User: What surface does this 64-residue minibinder cover on its target, 4-carboxymuconolactone decarboxylase from Alphaproteobacteria?

Target: MADTVIDMAYDRFYARPGLDLKSRYIATIAALTAMGAQTAPQLRINIEAGLKVGLTETEIAETIWQMALYGGLPAAVNALNTLRTLRSEG

Starting binder: SMDLDDILVDVQEGSKEAEKQLADYIKNEPDISPVMRKQMVRFLKANSELYGEYMGSEYDGLDQ

Predicted starting complex, target first:
């Protein structure tokens, strides 16, 4: 089960001291946004997890918008679409 | 979160109403940074077959 192995690796990194959990999800969401549309499935997983640990939709949208500086506007719009899709399913 | 977020996603999904809304935003919003206006022009041009009707020639070169 490849997903279980990936989840265990994420738990190991996120458990390290020195960066709080919300900040780790912000960093991950930013990276996945800037990488472009091919990351949409993984981005959705990390947005859902970020919300559960206390990120707000506003914080996530602002993180995505900041990545327009580095990944370009199309990458940010693809990530905004992921956020909107998740919002509409809840 | 801004109506702009939804407008941009709707443009990417092919909404003609959103294309016009984005064009109007680009033309009329005084506080867009030059870098962001350029990105929005490029985005609209790439996603809209009607770009020329909305923008005319006034913004030719801004997409560079």
């Amino acid at each position: 089960m490849a997903d279980t192995v990936i989840d265990m690796a994420y738990d190991r990194f996120y458990a390290r001291p020195g960066l709080d959990l919300k900040s780790r999800y912000i960093a991950t969401i930013a990276a996945l946004t800037a990488m472009g549309a091919q990351t949409a499935p993984q981005l959705r997983i990390n947005i859902e997890a970020g919300l559960k640990v206390g990120l707000t939709e506003t914080e996530i949208a602002e993180t995505i918008w900041q990545m327009a500086l580095y990944g370009g506007l199309p990458a940010a719009v693809n990530a905004l679409n992921t956020l909107r899709t998740l919002r509409s399913e809840g | 979160s801004m109506d702009l977020d939804d407008i941009l996603v709707d443009v990417q999904e092919g909404s003609k109403e959103a294309e016009k809304q984005l064009a109007d935003y680009i033309k009329n919003e005084p506080d867009i940074s030059p870098v962001m206006r350029k990105q929005m022009v490029r985005f609209l041009k790439a996603n809209s077959e009607l770009y020329g009707e909305y923008m005319g020639s006034e913004y030719d070169g801004l997409d560079q």

Advisor: It covers a mostly helical patch, largely hydrophobic with a polar edge. All structures and outcomes here come from model predictions, not from experiments.

On binder helix 1, Leu4, Asp5 and Leu8 gather around target Trp65, Val9 rests against target Leu80, and Gln12 hydrogen-bonds to target Asn78. The binder's Asp6, Asp10 and Glu13 form salt bridges with target Arg84. On binder helix 3, Met36 meets target Trp65, while Gln39, Met40 and Phe43 surround target Leu73.

User: Take the best binder so far as the reference. True or false: its Val9→Leu + Asp10→Ile mutant is predicted to outperform it in binding.

Advisor: False, it is predicted to underperform badly. Val9 fits against target Leu80, Asn81 and Arg84, and Asp10 pairs with that arginine. The mutant has no reliable bound position. Losing the charge or crowding position 9 could each be responsible.

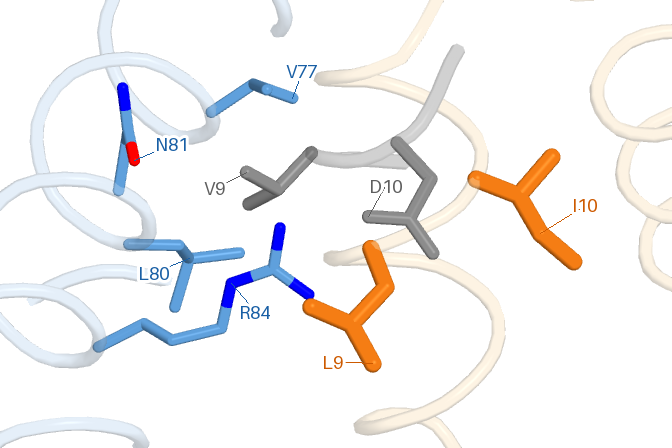
Val9→Leu + Asp10→Ile is overlaid on the reference pose, with old side chains gray, new ones orange, and target Val77, Leu80, Asn81 and Arg84 blue. Only one of the repeated predictions is pictured each time, with dashes for its possible hydrogen bonds; some don't hold up in repeat predictions, and the text doesn't count them.

User: Leu8→Met + Phe43→Lys would impair predicted recognition of the target. True?

Advisor: True, modelled recognition suffers greatly. Leu8 and Phe43 both cover target Leu73 and Val77, and the mutant cannot be placed with confidence. Burying a lysine on that nonpolar surface is probably costly, though the methionine may contribute.

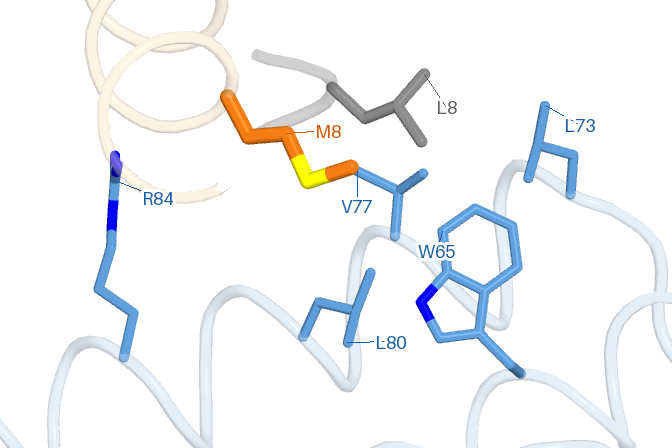
Leu8→Met is overlaid on the reference pose near target Trp65, Leu73 and Val77.

User: Is Asp6→Gly + Glu13→Ala predicted to bind more strongly?

Advisor: No, it is predicted to bind far more weakly. Both mutations remove salt-bridge partners of target Arg84, and no dependable complex emerges. Glycine's flexibility may also loosen helix 1.

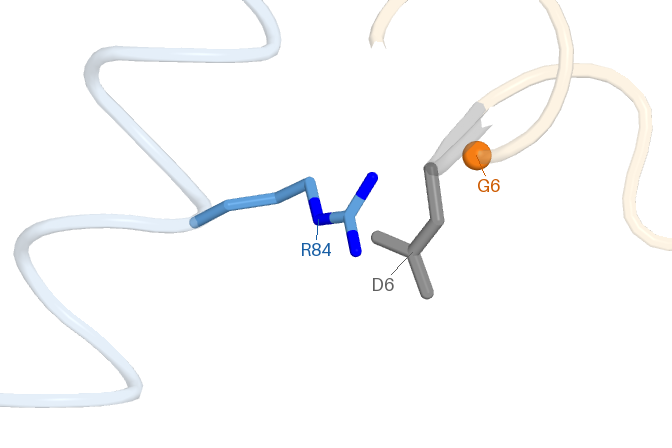
Asp6→Gly is shown beside target Arg84.

User: Is predicted binding worse or better with Val9→Ile + Gln39→Tyr?

Advisor: Neither; it is about unchanged, so the reference stays. Ile9 keeps valine's contacts. Tyr39 gives up glutamine's hydrogen bond to the backbone of target Leu73 and only grazes target Ala68, Leu69 and Leu73, while binder Leu8 loses touch with that Leu73. These losses may be minor, or offset by the larger Ile9.

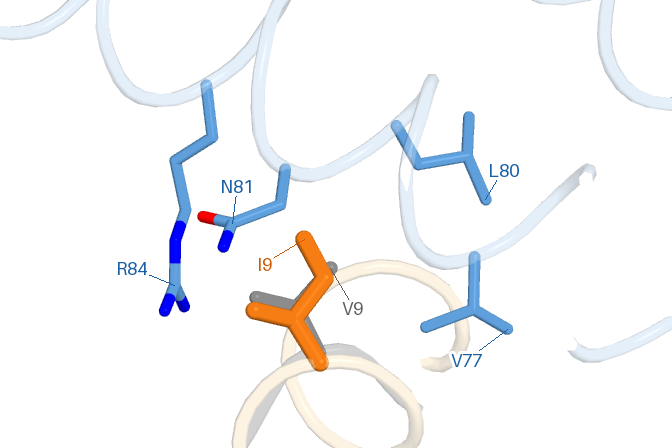
Val9→Ile is shown with target Val77, Leu80, Asn81 and Arg84.

User: True or false: Val9→Ile + Met40→His would beat the reference in modelled binding.

Advisor: False, it is expected to fall short. Ile9 again keeps the same partners, and His40 lies against target Leu73 as methionine does. The contacts don't explain the drop, although a polar ring may suit that leucine less well.

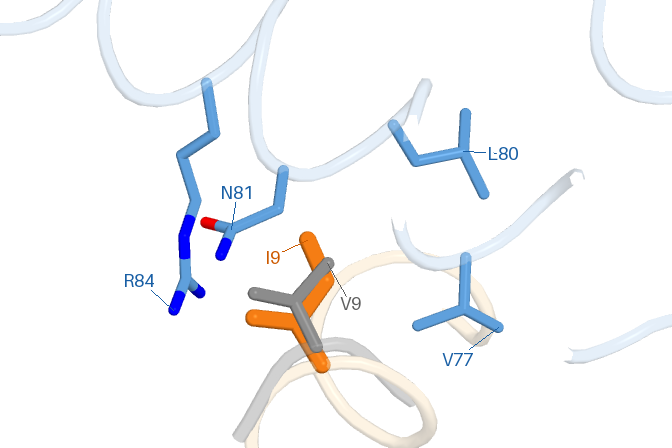
Val9→Ile appears against target Leu80, Asn81 and Arg84.

User: Asp5→Leu + Phe43→Leu would harm computed recognition. Is that so?

Advisor: Yes, the predicted harm is large. Asp5 hydrogen-bonds to target Trp65, which a leucine side chain cannot do, and Phe43 spans target Leu73, Pro74 and Val77, which a smaller residue may cover poorly. The mutant's placement is uncertain, so either loss could matter.

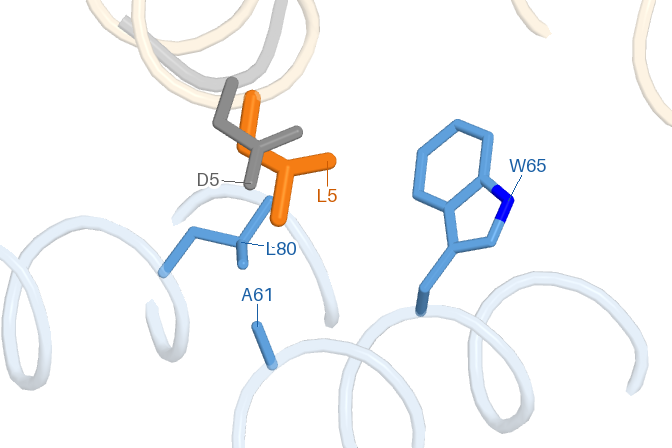
Asp5→Leu is drawn with target Ala61, Trp65 and Leu80.

User: Is Leu4→Phe + Met36→Leu expected to bind more tightly?

Advisor: No, much weaker binding is expected. Both original residues lean on target Trp65, and the mutant finds no convincing fit. Since both replacements are hydrophobic, shape seems to matter around this tryptophan.

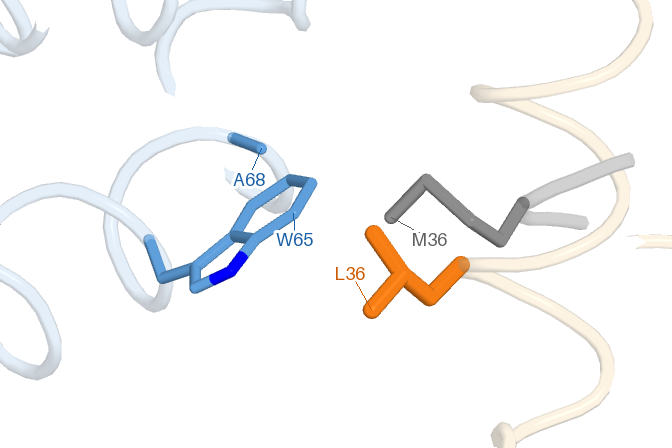
Met36→Leu is shown near target Trp65 and Ala68.

User: Does modelled binding get worse or better with Asp5→Glu + Asp10→Pro?

Advisor: Far worse, with no trustworthy pose. Glutamate lengthens the side chain that hydrogen-bonds to target Trp65, and proline removes a salt bridge to target Arg84. Proline also lacks the backbone NH that a helix relies on, so it may distort helix 1.

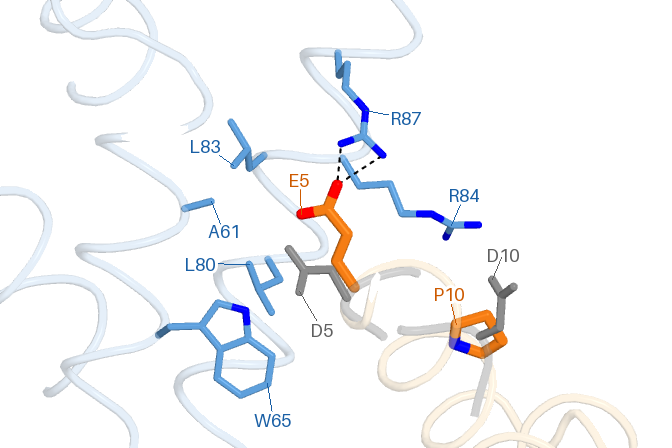
Asp5→Glu + Asp10→Pro appears with target Trp65, Leu80, Arg84 and Arg87.

User: True or false: Asp5→Ser + Leu8→Phe is predicted to bind better than the reference.

Advisor: False, it is predicted to bind less well. Ser5 keeps the hydrogen bond to target Trp65 but no longer lies against the ring. Phe8 retains leucine's partners, yet binder Met36 loses contact with the tryptophan. Thinner packing there may explain the decline.

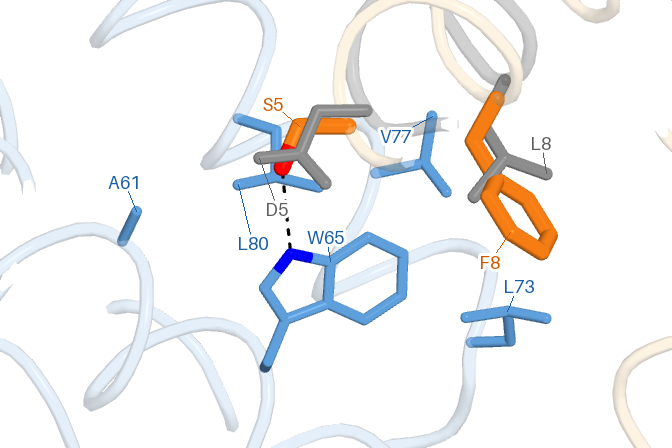
Asp5→Ser + Leu8→Phe is shown with target Trp65, Leu73, Val77 and Leu80.

User: Val9→Ile + Gln39→Met would impair modelled recognition. True?

Advisor: Not true; predicted recognition improves, and this mutant becomes the reference. Ile9 holds the same contacts as valine. Met39 trades glutamine's hydrogen bond for wider packing across target Ala68, Gly72 and Leu73, where a flexible nonpolar chain plausibly settles well. The earlier Tyr39 mutant also carries Ile9, so methionine is favored over tyrosine here, but Ile9's own share is unknown.

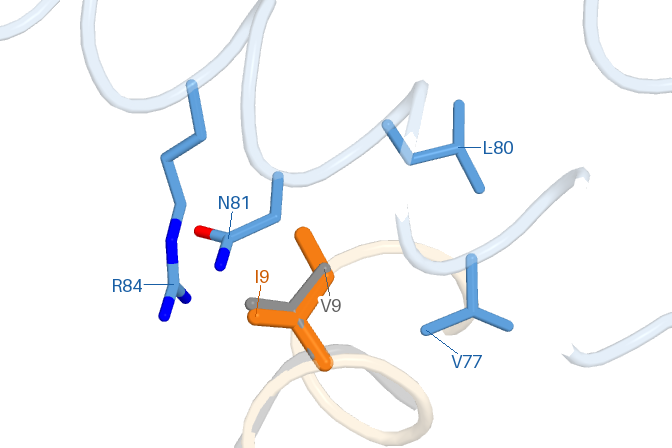
Val9→Ile is drawn beside target Val77, Leu80, Asn81 and Arg84.

User: Is Glu13→Tyr + Met39→Ile predicted to bind more strongly than this new reference?

Advisor: No, far more weakly in the prediction, which yields no clear bound arrangement. Tyrosine removes a salt bridge to target Arg84, and the shorter, branched isoleucine may not reach across target Ala68 and Gly72 as methionine does. Their effects cannot be separated.

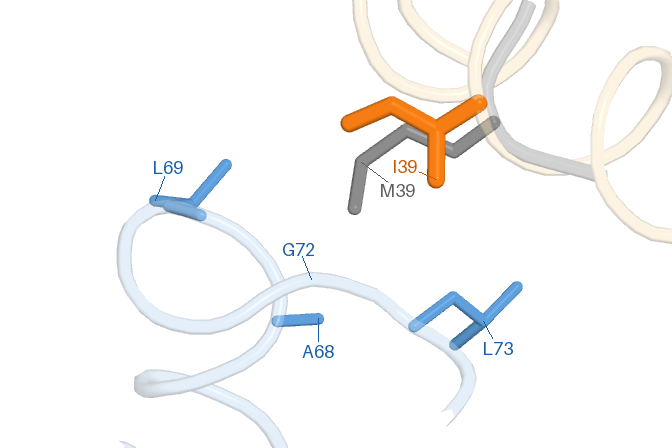
Met39→Ile is shown with target Ala68, Leu69, Gly72 and Leu73.

User: Is expected binding worse or better with Asp6→Gly + Met36→Trp?

Advisor: Much worse. In the reference, Asp6 pairs with target Arg84 and Arg87, and Met36 touches target Trp65. The mutant's docking is unreliable, perhaps because glycine sacrifices charge and helix stability, or because tryptophan is too bulky.

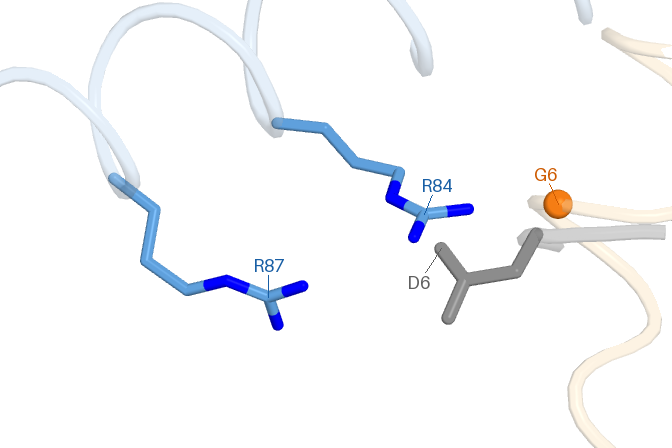
Asp6→Gly appears beside target Arg84 and Arg87.

User: True or false: Leu4→Tyr + Val35→Phe would outperform the reference in computed binding.

Advisor: False, it is predicted to trail far behind. Tyr4 still meets target Trp65, and Phe35 reaches target Leu69, whereas valine has no lasting contact. The contacts alone don't account for the loss.

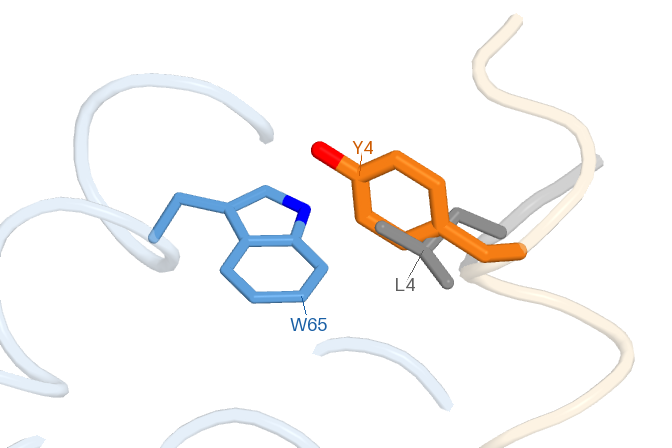
Leu4→Tyr is shown against target Trp65.

User: Ile9→Gln + Met40→Leu would weaken predicted recognition. True?

Advisor: True, and sharply, with no well-defined complex predicted. Glutamine puts a polar group where Ile9 nestles against target Leu80, Asn81 and Arg84, a plausible cost. Met40 only brushes target Trp65 and Leu73 in the reference, but replacing it could affect the binder's own packing.

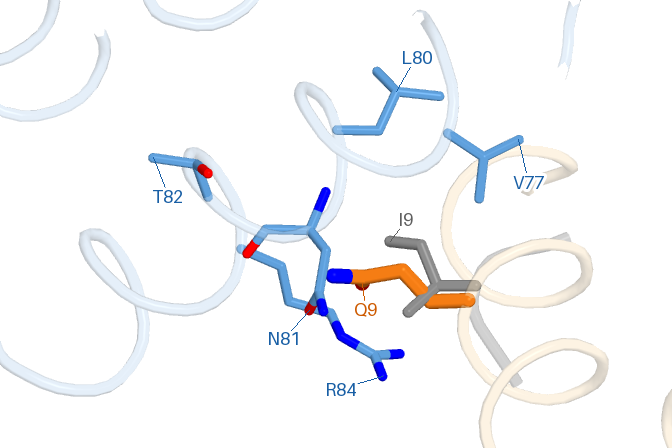
Ile9→Gln is overlaid on the reference pose near target Leu80, Asn81 and Arg84.

User: Is Ile9→Thr + Phe43→Val modelled as a stronger binder?

Advisor: No, as a far weaker one, whose position on the target is unresolved. Threonine keeps isoleucine's branching but is smaller and more polar, and valine lacks phenylalanine's reach over target Leu73, Pro74 and Val77. Both probably reduce hydrophobic coverage.

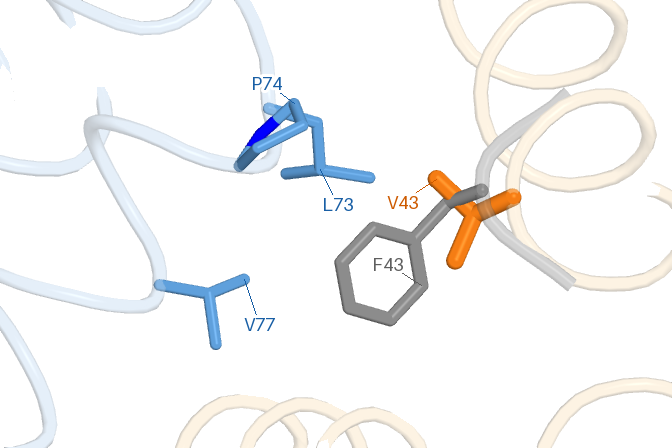
Phe43→Val is overlaid on the reference pose by target Leu73, Pro74 and Val77.

User: Is computed binding worse or better with Leu4→Tyr + Val35→Gln?

Advisor: Far worse. Tyr4 stays against target Trp65, and Gln35, like valine, makes no stable contact. Both Tyr4 mutants fare poorly with different residues at 35, which casts suspicion on the tyrosine, though the contacts show no cause.

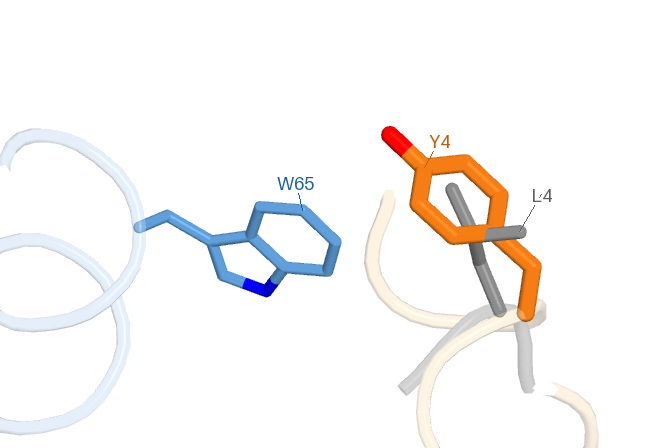
Leu4→Tyr is drawn next to target Trp65.

User: Glu13→Lys + Leu50→Lys would impair expected recognition. True?

Advisor: Not true; modelled recognition improves, and both mutations join the reference. Lys13 replaces a salt bridge with a positive charge near target Arg84, which would normally repel. Position 50, in a binder loop, has no persistent target contact before or after. The contacts don't explain the gain, and neither lysine can be credited alone.

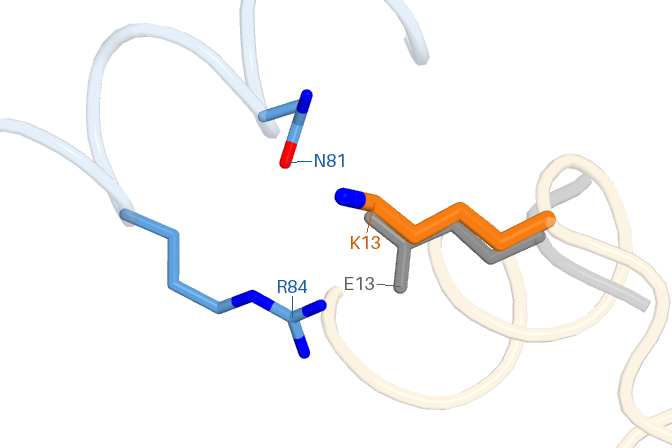
Glu13→Lys is shown with target Asn81 and Arg84.

User: True or false: Glu58→Ala + Tyr59→Met is predicted to outperform that reference in binding.

Advisor: False, predicted binding falls steeply. Both positions lie in binder helix 5, without steady target contact in either version. Binder Met39 gains a contact with target Leu69, which hardly explains a loss. An effect on the binder's fold is possible.

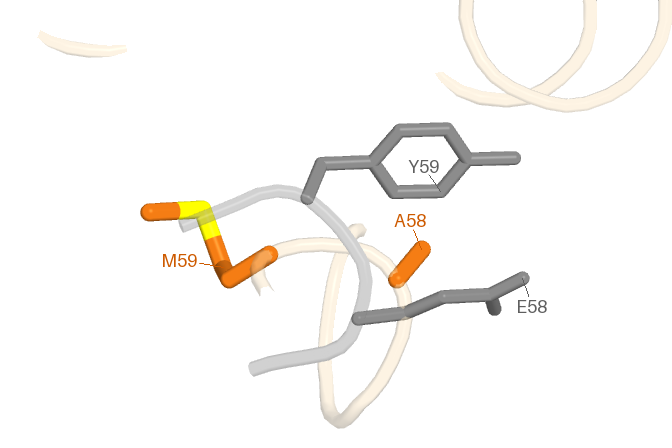
Glu58→Ala + Tyr59→Met is shown with no target residue close enough to draw.

User: Which design comes out best overall?

Advisor: The one carrying Val9→Ile + Glu13→Lys + Gln39→Met + Leu50→Lys. It is predicted to bind far better than the start, and its interface is modelled with confidence.

Final binder: SMDLDDILIDVQKGSKEAEKQLADYIKNEPDISPVMRKMMVRFLKANSEKYGEYMGSEYDGLDQ

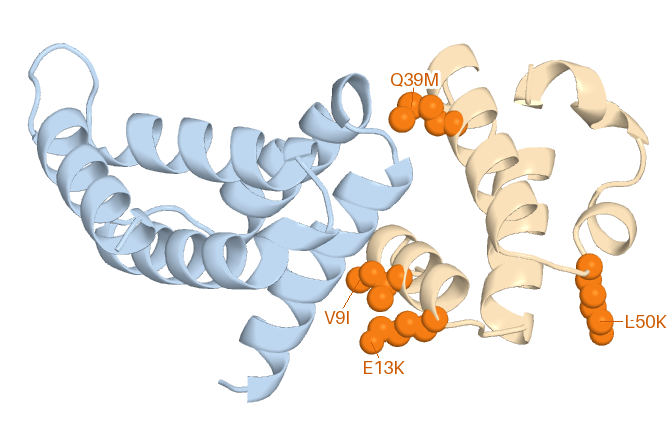
The final complex shows the target in pale blue, the binder in pale orange and the mutated side chains as orange spheres.

User: What does this target want from a binder?

Advisor: The predictions favor closely fitted hydrophobic side chains from helices 1 and 3: Leu4, Leu8 and Met36 around target Trp65, Ile9 against target Val77 and Leu80, flexible Met39 over target Ala68 and Leu73, and aromatic Phe43 across target Leu73, Pro74 and Val77. They also favor keeping polar partners: Asp5 for target Trp65, Gln12 for target Asn78, and acidic Asp6 and Asp10 for target Arg84. Binder position 13 need not be acidic, at least alongside Lys50.

Because the mutations come in pairs, individual warnings are tentative. The predictions disfavor mutants with glycine or proline in helix 1, aromatics at 4, 8 or 36, polar residues at 9, or a smaller or charged residue at 43. They also advise care at 58 and 59, even though these make no steady contact with the target.